# Substitutions in a minibinder against a polyhydroxyalkanoic acid system protein

The target, a polyhydroxyalkanoic acid system protein from Planctomycetota: MAPLEVRIPHSLETDEIRRRLDQAVTVAREQYASQSGPIAAEWKGDEMHVTVSPMGMKVQASVTVQPKEVLVSVKLPLAATFFSGTIKQNIQEKLTGLLDPAGAKGLS

The starting 68-residue minibinder: MSRRERRRYRRLFADIFSVILTAAEKGQYAEVVRLAREGASPEEIRRAERQLAEFRRNKREFLRRLLD

Co-folded model of the target and the binder:
């Protein structure tokens, strides 16, 4: 299954983005330490590989910091592949300021 | 670094983590649907629904704290 890819444009400094992202992950890891879905993250060069495991279902993502955009690539679990188009659309609507109706559609 | 610039970084991170956590949330929802389709017990389904609700709350709180 091809991953879900989202490109988030920016005009910020890439080294500062990486530094702050590492800090944000540290906070996320601490917040979820005692919950059923811990966040694990590690850097491989310019790519941060993130794993979230809600209900034992592994969701793998990579965050690649580029000069004018951040590429977020998410590998969906098999059960979610039938919803991949809807998932991408809902995320893109949220990024453009539109409200996500996922709760009403039962997708949430 | 200016206040406006700090807000731009925080917004970028909220967007990044929103992508990841929303995908994870939708994956959990797909699992609830699968359990219902495969005839899991009502107790199993309610447990999965509670876990999804908890994940949504934690996602919302995390994103709120990140923007603070």
């Amino acid at each position: 299954m091809a991953p879900l890819e989202v490109r988030i444009p920016h005009s910020l400094e890439t080294d500062e983005i990486r530094r702050r992202l590492d800090q944000a992950v540290t906070v996320a890891r601490e917040q979820y330490a005692s919950q059923s879905g811990p966040i694990a993250a590690e850097w491989k060069g310019d790519e941060m590989h993130v794993t979230v495991s809600p209900m034992g279902m592994k969701v793998q993502a990579s965050v690649t910091v580029q000069p004018k955009e951040v590429l977020v690539s998410v590998k969906l679990p098999l059960a979610a592949t039938f919803f991949s188009g809807t998932i991408k659309q809902n995320i893109q609507e949220k990024l453009t300021g539109l409200l996500d109706p996922a709760g009403a559609k039962g997708l949430s | 670094m200016s206040r406006r610039e700090r807000r731009r970084y925080r917004r970028l991170f909220a967007d990044i983590f929103s992508v990841i956590l929303t995908a994870a949330e939708k994956g959990q929802y797909a699992e609830v649907v699968r359990l219902a389709r495969e005839g899991a017990s009502p107790e199993e389904i309610r447990r999965a629904e509670r876990q999804l609700a908890e994940f949504r709350r934690n996602k919302r709180e995390f994103l709120r704290r990140l923007l603070d």

The site was a largely hydrophobic groove with a floor of β-strands, including target Val70 and Val72, and walls of helices bearing Leu21 and Ile91. The binder's first helix lay along it, while its second helix met the edge near target Gln31 and Met55. All structures and effects came from computed models and interface scores, with no experiment behind them. Each mutant was built on, and compared with, the template, meaning the best design up to that point.

## Along the first helix

For p.Ile20Val/p.Tyr29Arg, predicted affinity was lower. Binder Ile20 had rested on target Val50, Ala61 and Val72, whereas Val20 met Ile87 in a different binding pose. Position 29 made no stable contact as either residue. The shorter valine may have underfilled the groove, although the two substitutions were not tested separately.

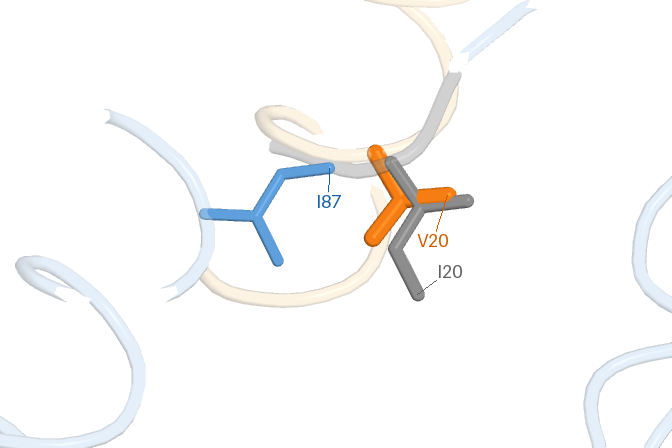
Close-up of p.Ile20Val near target Ile87, with the old binder overlaid on the new pose, the old side chain gray, the new one orange and target residues blue. In every panel, a dashed line is a polar contact in that particular model; the text goes by what most predictions agree on, which may be fewer bonds.

The mutant p.Ala23Gln was inferior by the score. Binder Ala23 had sat against target Val74 on the groove floor, but the binder now docked differently, with Gln23 against Phe83, Thr86 and Ile87. A long polar side chain probably could not fit where a methyl group had been.

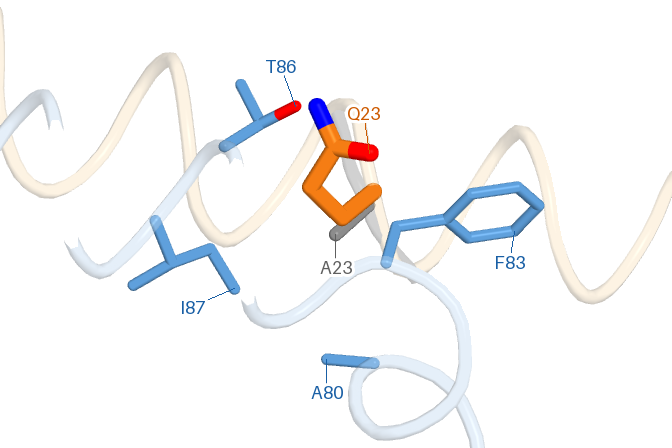
Position 23 in p.Ala23Gln with target Ala80, Phe83, Thr86 and Ile87, the old binder overlaid on the new pose.

With p.Asp15Gln, predicted affinity was higher, and this mutant became the template. Binder Gln15 kept the aspartate's contacts with target Ile8 and Leu95 and also reached Leu99. Burying a carboxylate among hydrocarbon side chains is costly, so a longer, neutral residue plausibly suited this patch better.

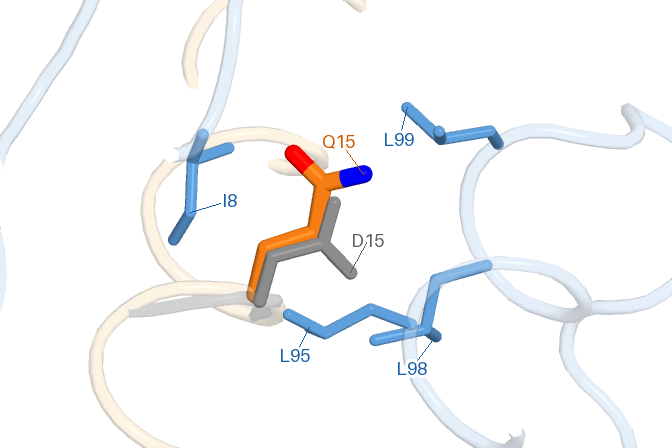
The p.Asp15Gln substitution beside target Ile8, Leu95, Leu98 and Leu99.

The substitution p.Glu31Asn was predicted to be severely damaging. Binder Glu31 had leaned on target Met55, while the shorter Asn31 found no lasting partner. The pose shifted: binder Phe62 gained target Tyr32, but Phe17 lost Ala24, and Ile20 lost Val50 and Val72. The reach of glutamate may have helped to keep the helix seated.

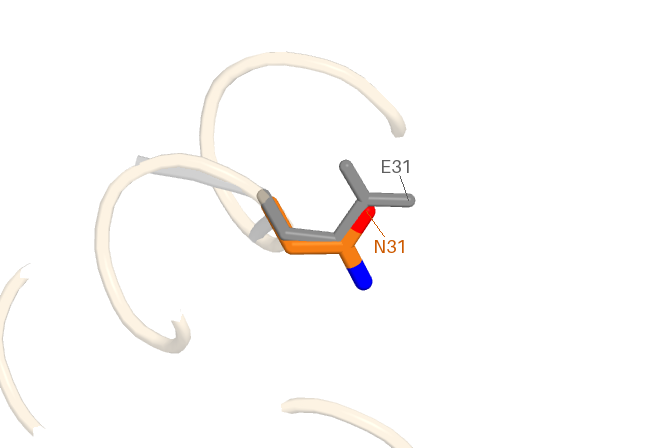
Position 31 in p.Glu31Asn, the old binder overlaid on the new pose, with no target residue near enough to draw.

## The ends and flanks of the groove

Predicted affinity was lower for p.Tyr9Pro. Early in the first helix, binder Tyr9 had lain across target Leu12, Glu16, Ile17 and Arg20 and hydrogen-bonded to the Glu13 backbone. Proline, which lacks that reach and tends to distort helices, retained only Leu12 and Arg20. Binder Met1 and Arg8 also lost interactions, and new contacts by Ile16, Glu61 and Leu66 apparently did not compensate.

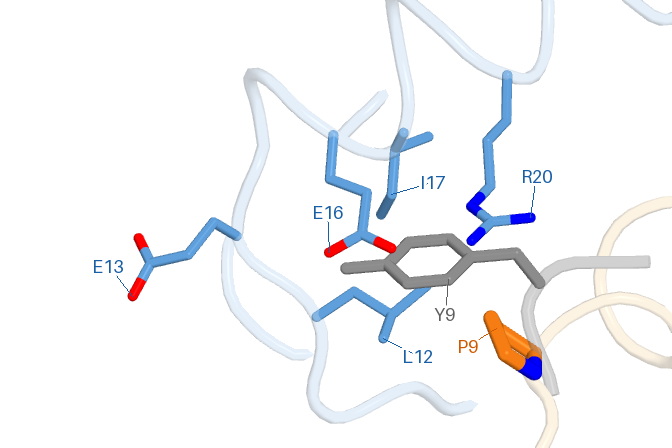
The p.Tyr9Pro substitution with target Leu12, Glu13, Glu16, Ile17 and Arg20.

The pair p.Val19Ala/p.Gln28Leu was far inferior by the score. Binder Val19 had nestled among target Val6, Val72, Ile91 and Leu95, and Gln28 against Pro54, Met55 and Met57. In the mutant's different pose, Ala19 touched Asn90 and Leu28 had no consistent contact. Trimming a buried valine could leave a cavity, but either substitution might have been responsible.

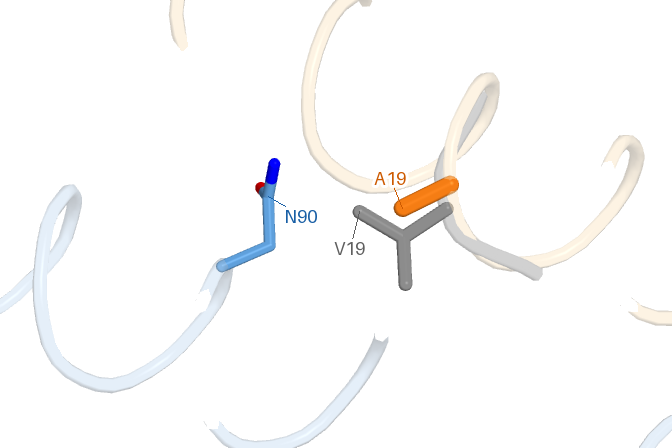
Close-up of p.Val19Ala near target Asn90, the old binder overlaid on the new pose.

In the second helix, p.Arg60Asn was predicted to be tolerated, with essentially no change, and the template stayed. Neither residue engaged the target steadily, which probably explained why the charge could be removed.

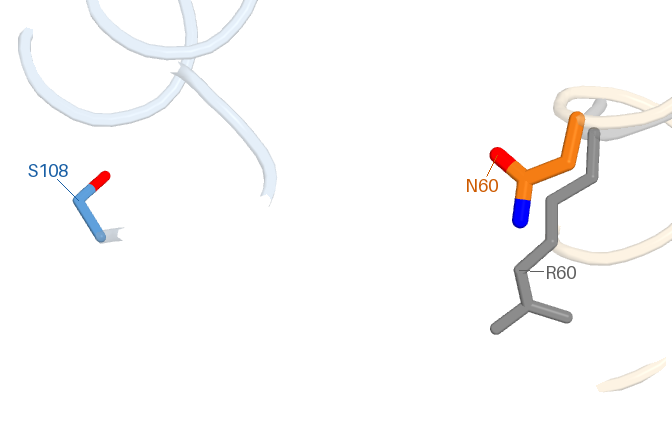
The p.Arg60Asn substitution near target Ser108.

The mutant p.Tyr9Trp had lower predicted affinity. Binder Trp9 covered the same target residues as tyrosine but made no hydrogen bond to the Glu13 backbone. Binder Met1, Phe13 and Ile20 also lost contact with target Glu16, Ala24 and Val50, respectively. An aromatic ring alone seemed insufficient without tyrosine's well-placed hydroxyl.

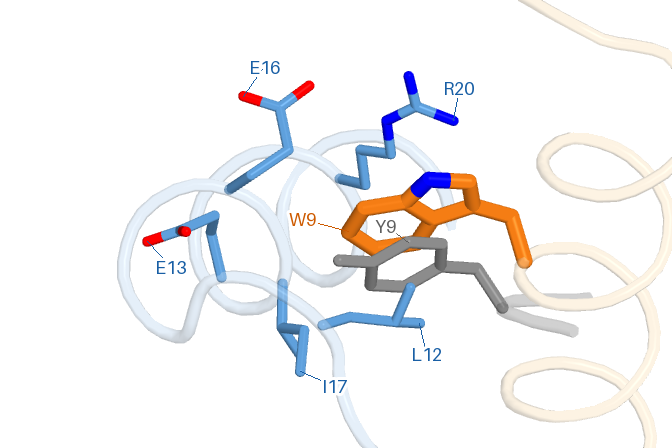
The p.Tyr9Trp substitution with target Leu12, Glu13, Glu16, Ile17 and Arg20.

The charge reversal p.Glu61Arg left predicted affinity about the same and was not retained. Both side chains only grazed target Gln31, suggesting that this second-helix position was too peripheral for its charge to matter.

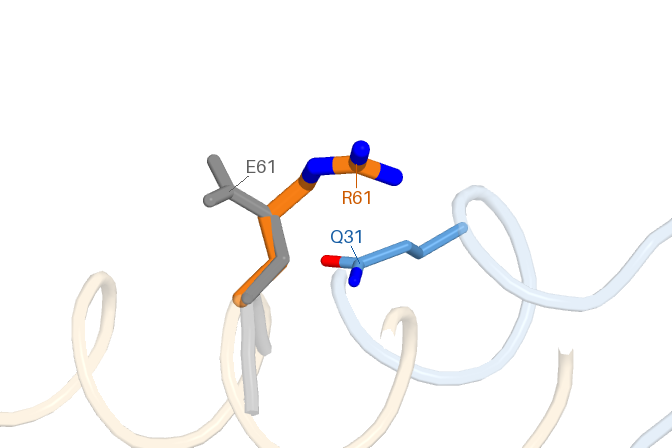
The p.Glu61Arg substitution beside target Gln31.

One turn further along, p.Arg65Lys was level with the template by the score and did not replace it. Binder Arg65 had hydrogen-bonded to target Gln31, which lysine merely brushed. A bond at the edge competes with water, so it may have contributed little.

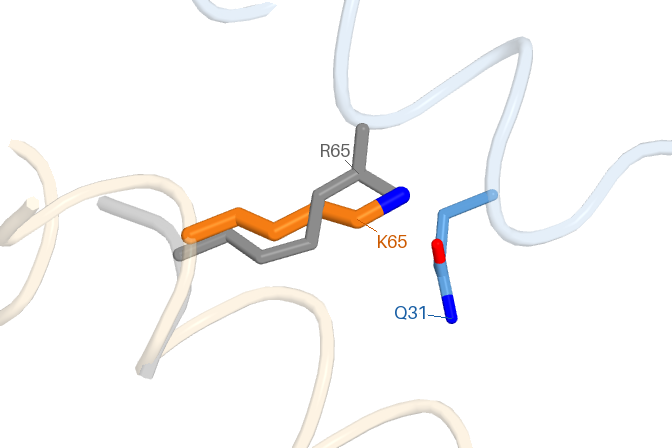
The p.Arg65Lys substitution beside target Gln31.

## The central groove and the Met55 loop

The substitution p.Ile16Asp was predicted to be highly damaging. Binder Ile16 had packed onto target Val63, Val70 and Val72. The mutant could not be placed on the target with confidence, so its contacts were unknown. The likely cause was a charge facing a nonpolar floor with nothing to pair with.

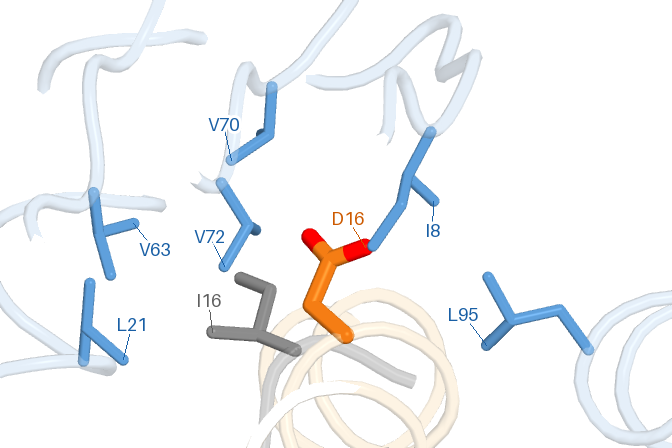
The p.Ile16Asp variant overlaid on the earlier pose, with target Ile8, Leu21, Val63, Val70, Val72 and Leu95.

For p.Phe17Leu, predicted affinity was much lower. The binder's phenyl ring had spanned Leu21, Ala24 and Val25 on a target helix, while leucine held none of them steadily. The pose moved, and binder Phe13, Ile20 and Gln28 lost target Ala24, Val50 and Pro54, respectively. This wall seemed to need the ring's size and flat shape as well as its hydrophobicity.

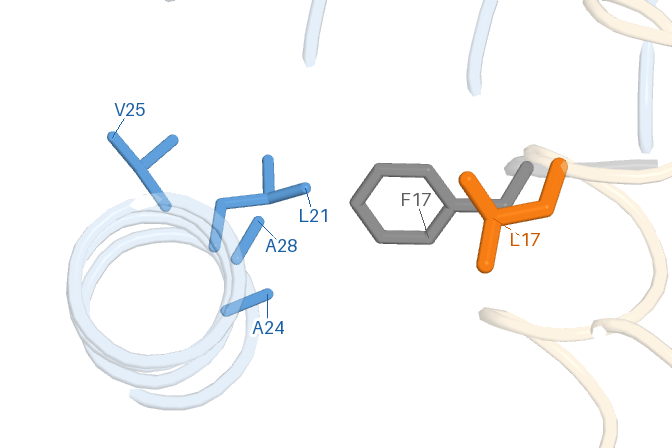
The p.Phe17Leu substitution with target Leu21, Ala24, Val25 and Ala28.

The mutant p.Gln28Ala was superior by the score and became the template. Binder Ala28 kept target Pro54 but gave up Met55 and Met57. Nearby, binder Ala24 gained Pro54 and Val32 gained Met55, although Phe17, Phe55 and Phe62 lost some packing. A small side chain may have let the helix settle closer to this loop, an option the earlier leucine would not have offered.

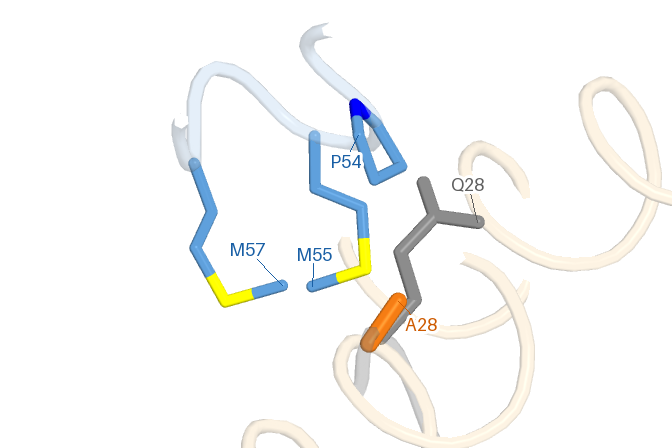
The p.Gln28Ala substitution beside target Pro54, Met55 and Met57.

Together, p.Phe13Leu/p.Ala48Lys were predicted to be advantageous, and both entered the template. Binder Leu13 retained the contacts with target Arg20 and Leu21. In the second helix, Lys48 packed against target Met55, which alanine had scarcely reached, presumably using its hydrocarbon stem. Binder Ile16 gained target Leu21, Phe17 regained Ala24 and Leu52 gained Met55, while Met1 lost Arg20. The benefit could not be assigned to either substitution alone.

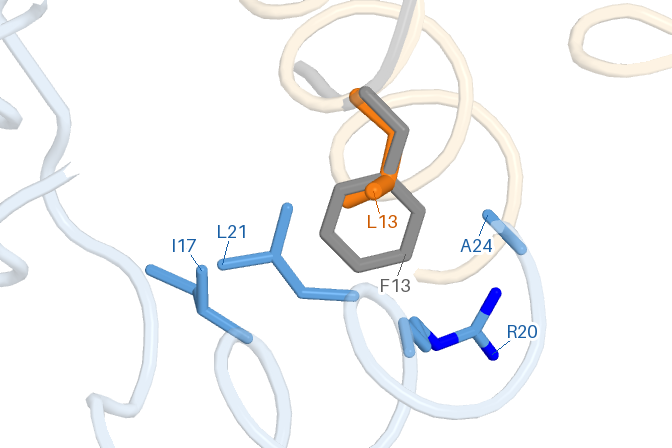
Close-up of p.Phe13Leu with target Ile17, Arg20, Leu21 and Ala24.

Predicted affinity was far lower with p.Ile16Leu/p.Phe17Tyr. Binder Ile16 had contacted target Leu21, Val63, Val70 and Val72, and Phe17 had covered Leu21, Ala24 and Val25. Neither replacement kept a stable contact, and as the pose shifted, binder Leu12 lost target Val70 and Phe55 lost Gly37. Altered branching, an added hydroxyl or both may have spoiled a close fit.

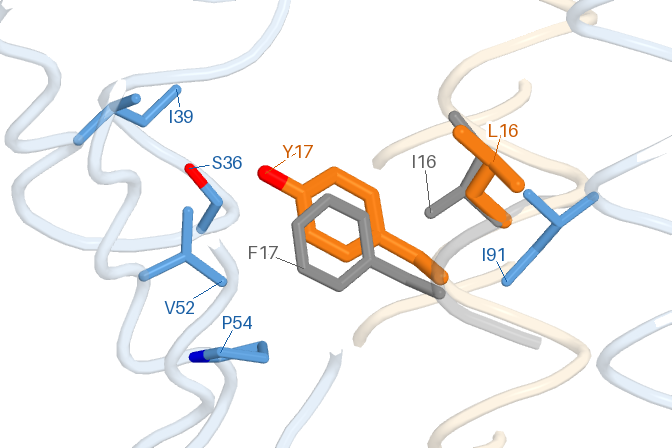
The p.Ile16Leu/p.Phe17Tyr substitutions with target Ser36, Ile39, Val52, Pro54 and Ile91, the old binder overlaid on the new pose.

## The binder's amino-terminal end

The mutant p.Met1Arg/p.Arg8Ser was comparable by the score, leaving the template in place. Like methionine, binder Arg1 packed on target Glu16, and it added a salt bridge there but came near the positive Arg19. Binder Ser8 kept target Leu12 and lost the hydrogen bond to Ser11. Elsewhere, binder Leu67 gained target Leu107 and Phe55 lost Gly37. These changes may have cancelled, or each may have mattered little.

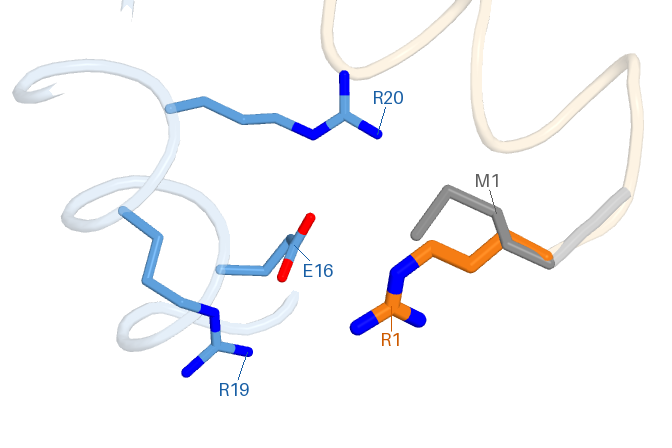
Close-up of p.Met1Arg with target Glu16, Arg19 and Arg20.

The substitution p.Tyr9Lys was predicted to be damaging. Binder Lys9 touched target Leu12 and formed a salt bridge with Glu16, but it lost tyrosine's packing on Ile17 and Arg20 and placed its charge near Arg20. Binder Met1, Arg8 and Phe55 lost contacts, while Lys59 gained a backbone hydrogen bond to target Tyr32. Like proline and tryptophan, lysine lacked the hydrogen bond to Glu13, pointing to that bond as part of tyrosine's advantage.

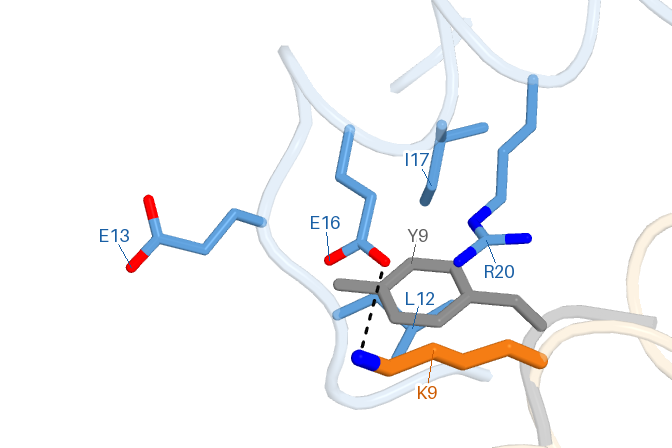
The p.Tyr9Lys substitution with target Leu12, Glu13, Glu16, Ile17 and Arg20.

## The interface as a whole

The best design overall carried p.Phe13Leu/p.Asp15Gln/p.Gln28Ala/p.Ala48Lys. It was far superior to the starting binder by the score, and its interface was predicted with confidence.

Its sequence: MSRRERRRYRRLLAQIFSVILTAAEKGAYAEVVRLAREGASPEEIRRKERQLAEFRRNKREFLRRLLD

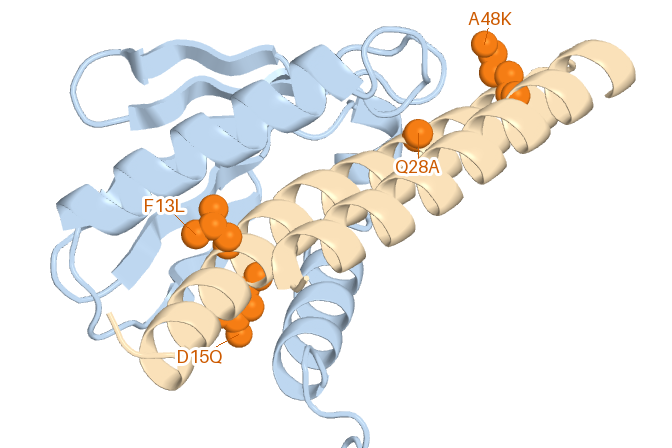
The final complex, with the target pale blue, the binder pale orange and the side chains that differ from the start as orange spheres.

The predictions favored closely fitted nonpolar side chains on the binder's first helix: Ile16 on the strand floor, Phe17 against the helical wall and a small Ala23 over target Val74. Val19 and Ile20 also appeared worth keeping, though each was changed only in a double mutant. At one end of the groove, the models preferred Tyr9, which combined broad packing with a backbone hydrogen bond, and neutral Gln15 beside target Ile8 and Leu95. At the loop carrying target Met55, they favored a small Ala28 and the reach of Glu31. Leu13 and Lys48 were supported only as a pair, and positions 60, 61 and 65 were indifferent to the replacements tried.

The changes to avoid, by these predictions, were charge on the groove floor, bulk at position 23, shortening at position 31, reshaping of the Ile16 and Phe17 pair, and trading the interactions of Tyr9 for a larger ring or a salt bridge.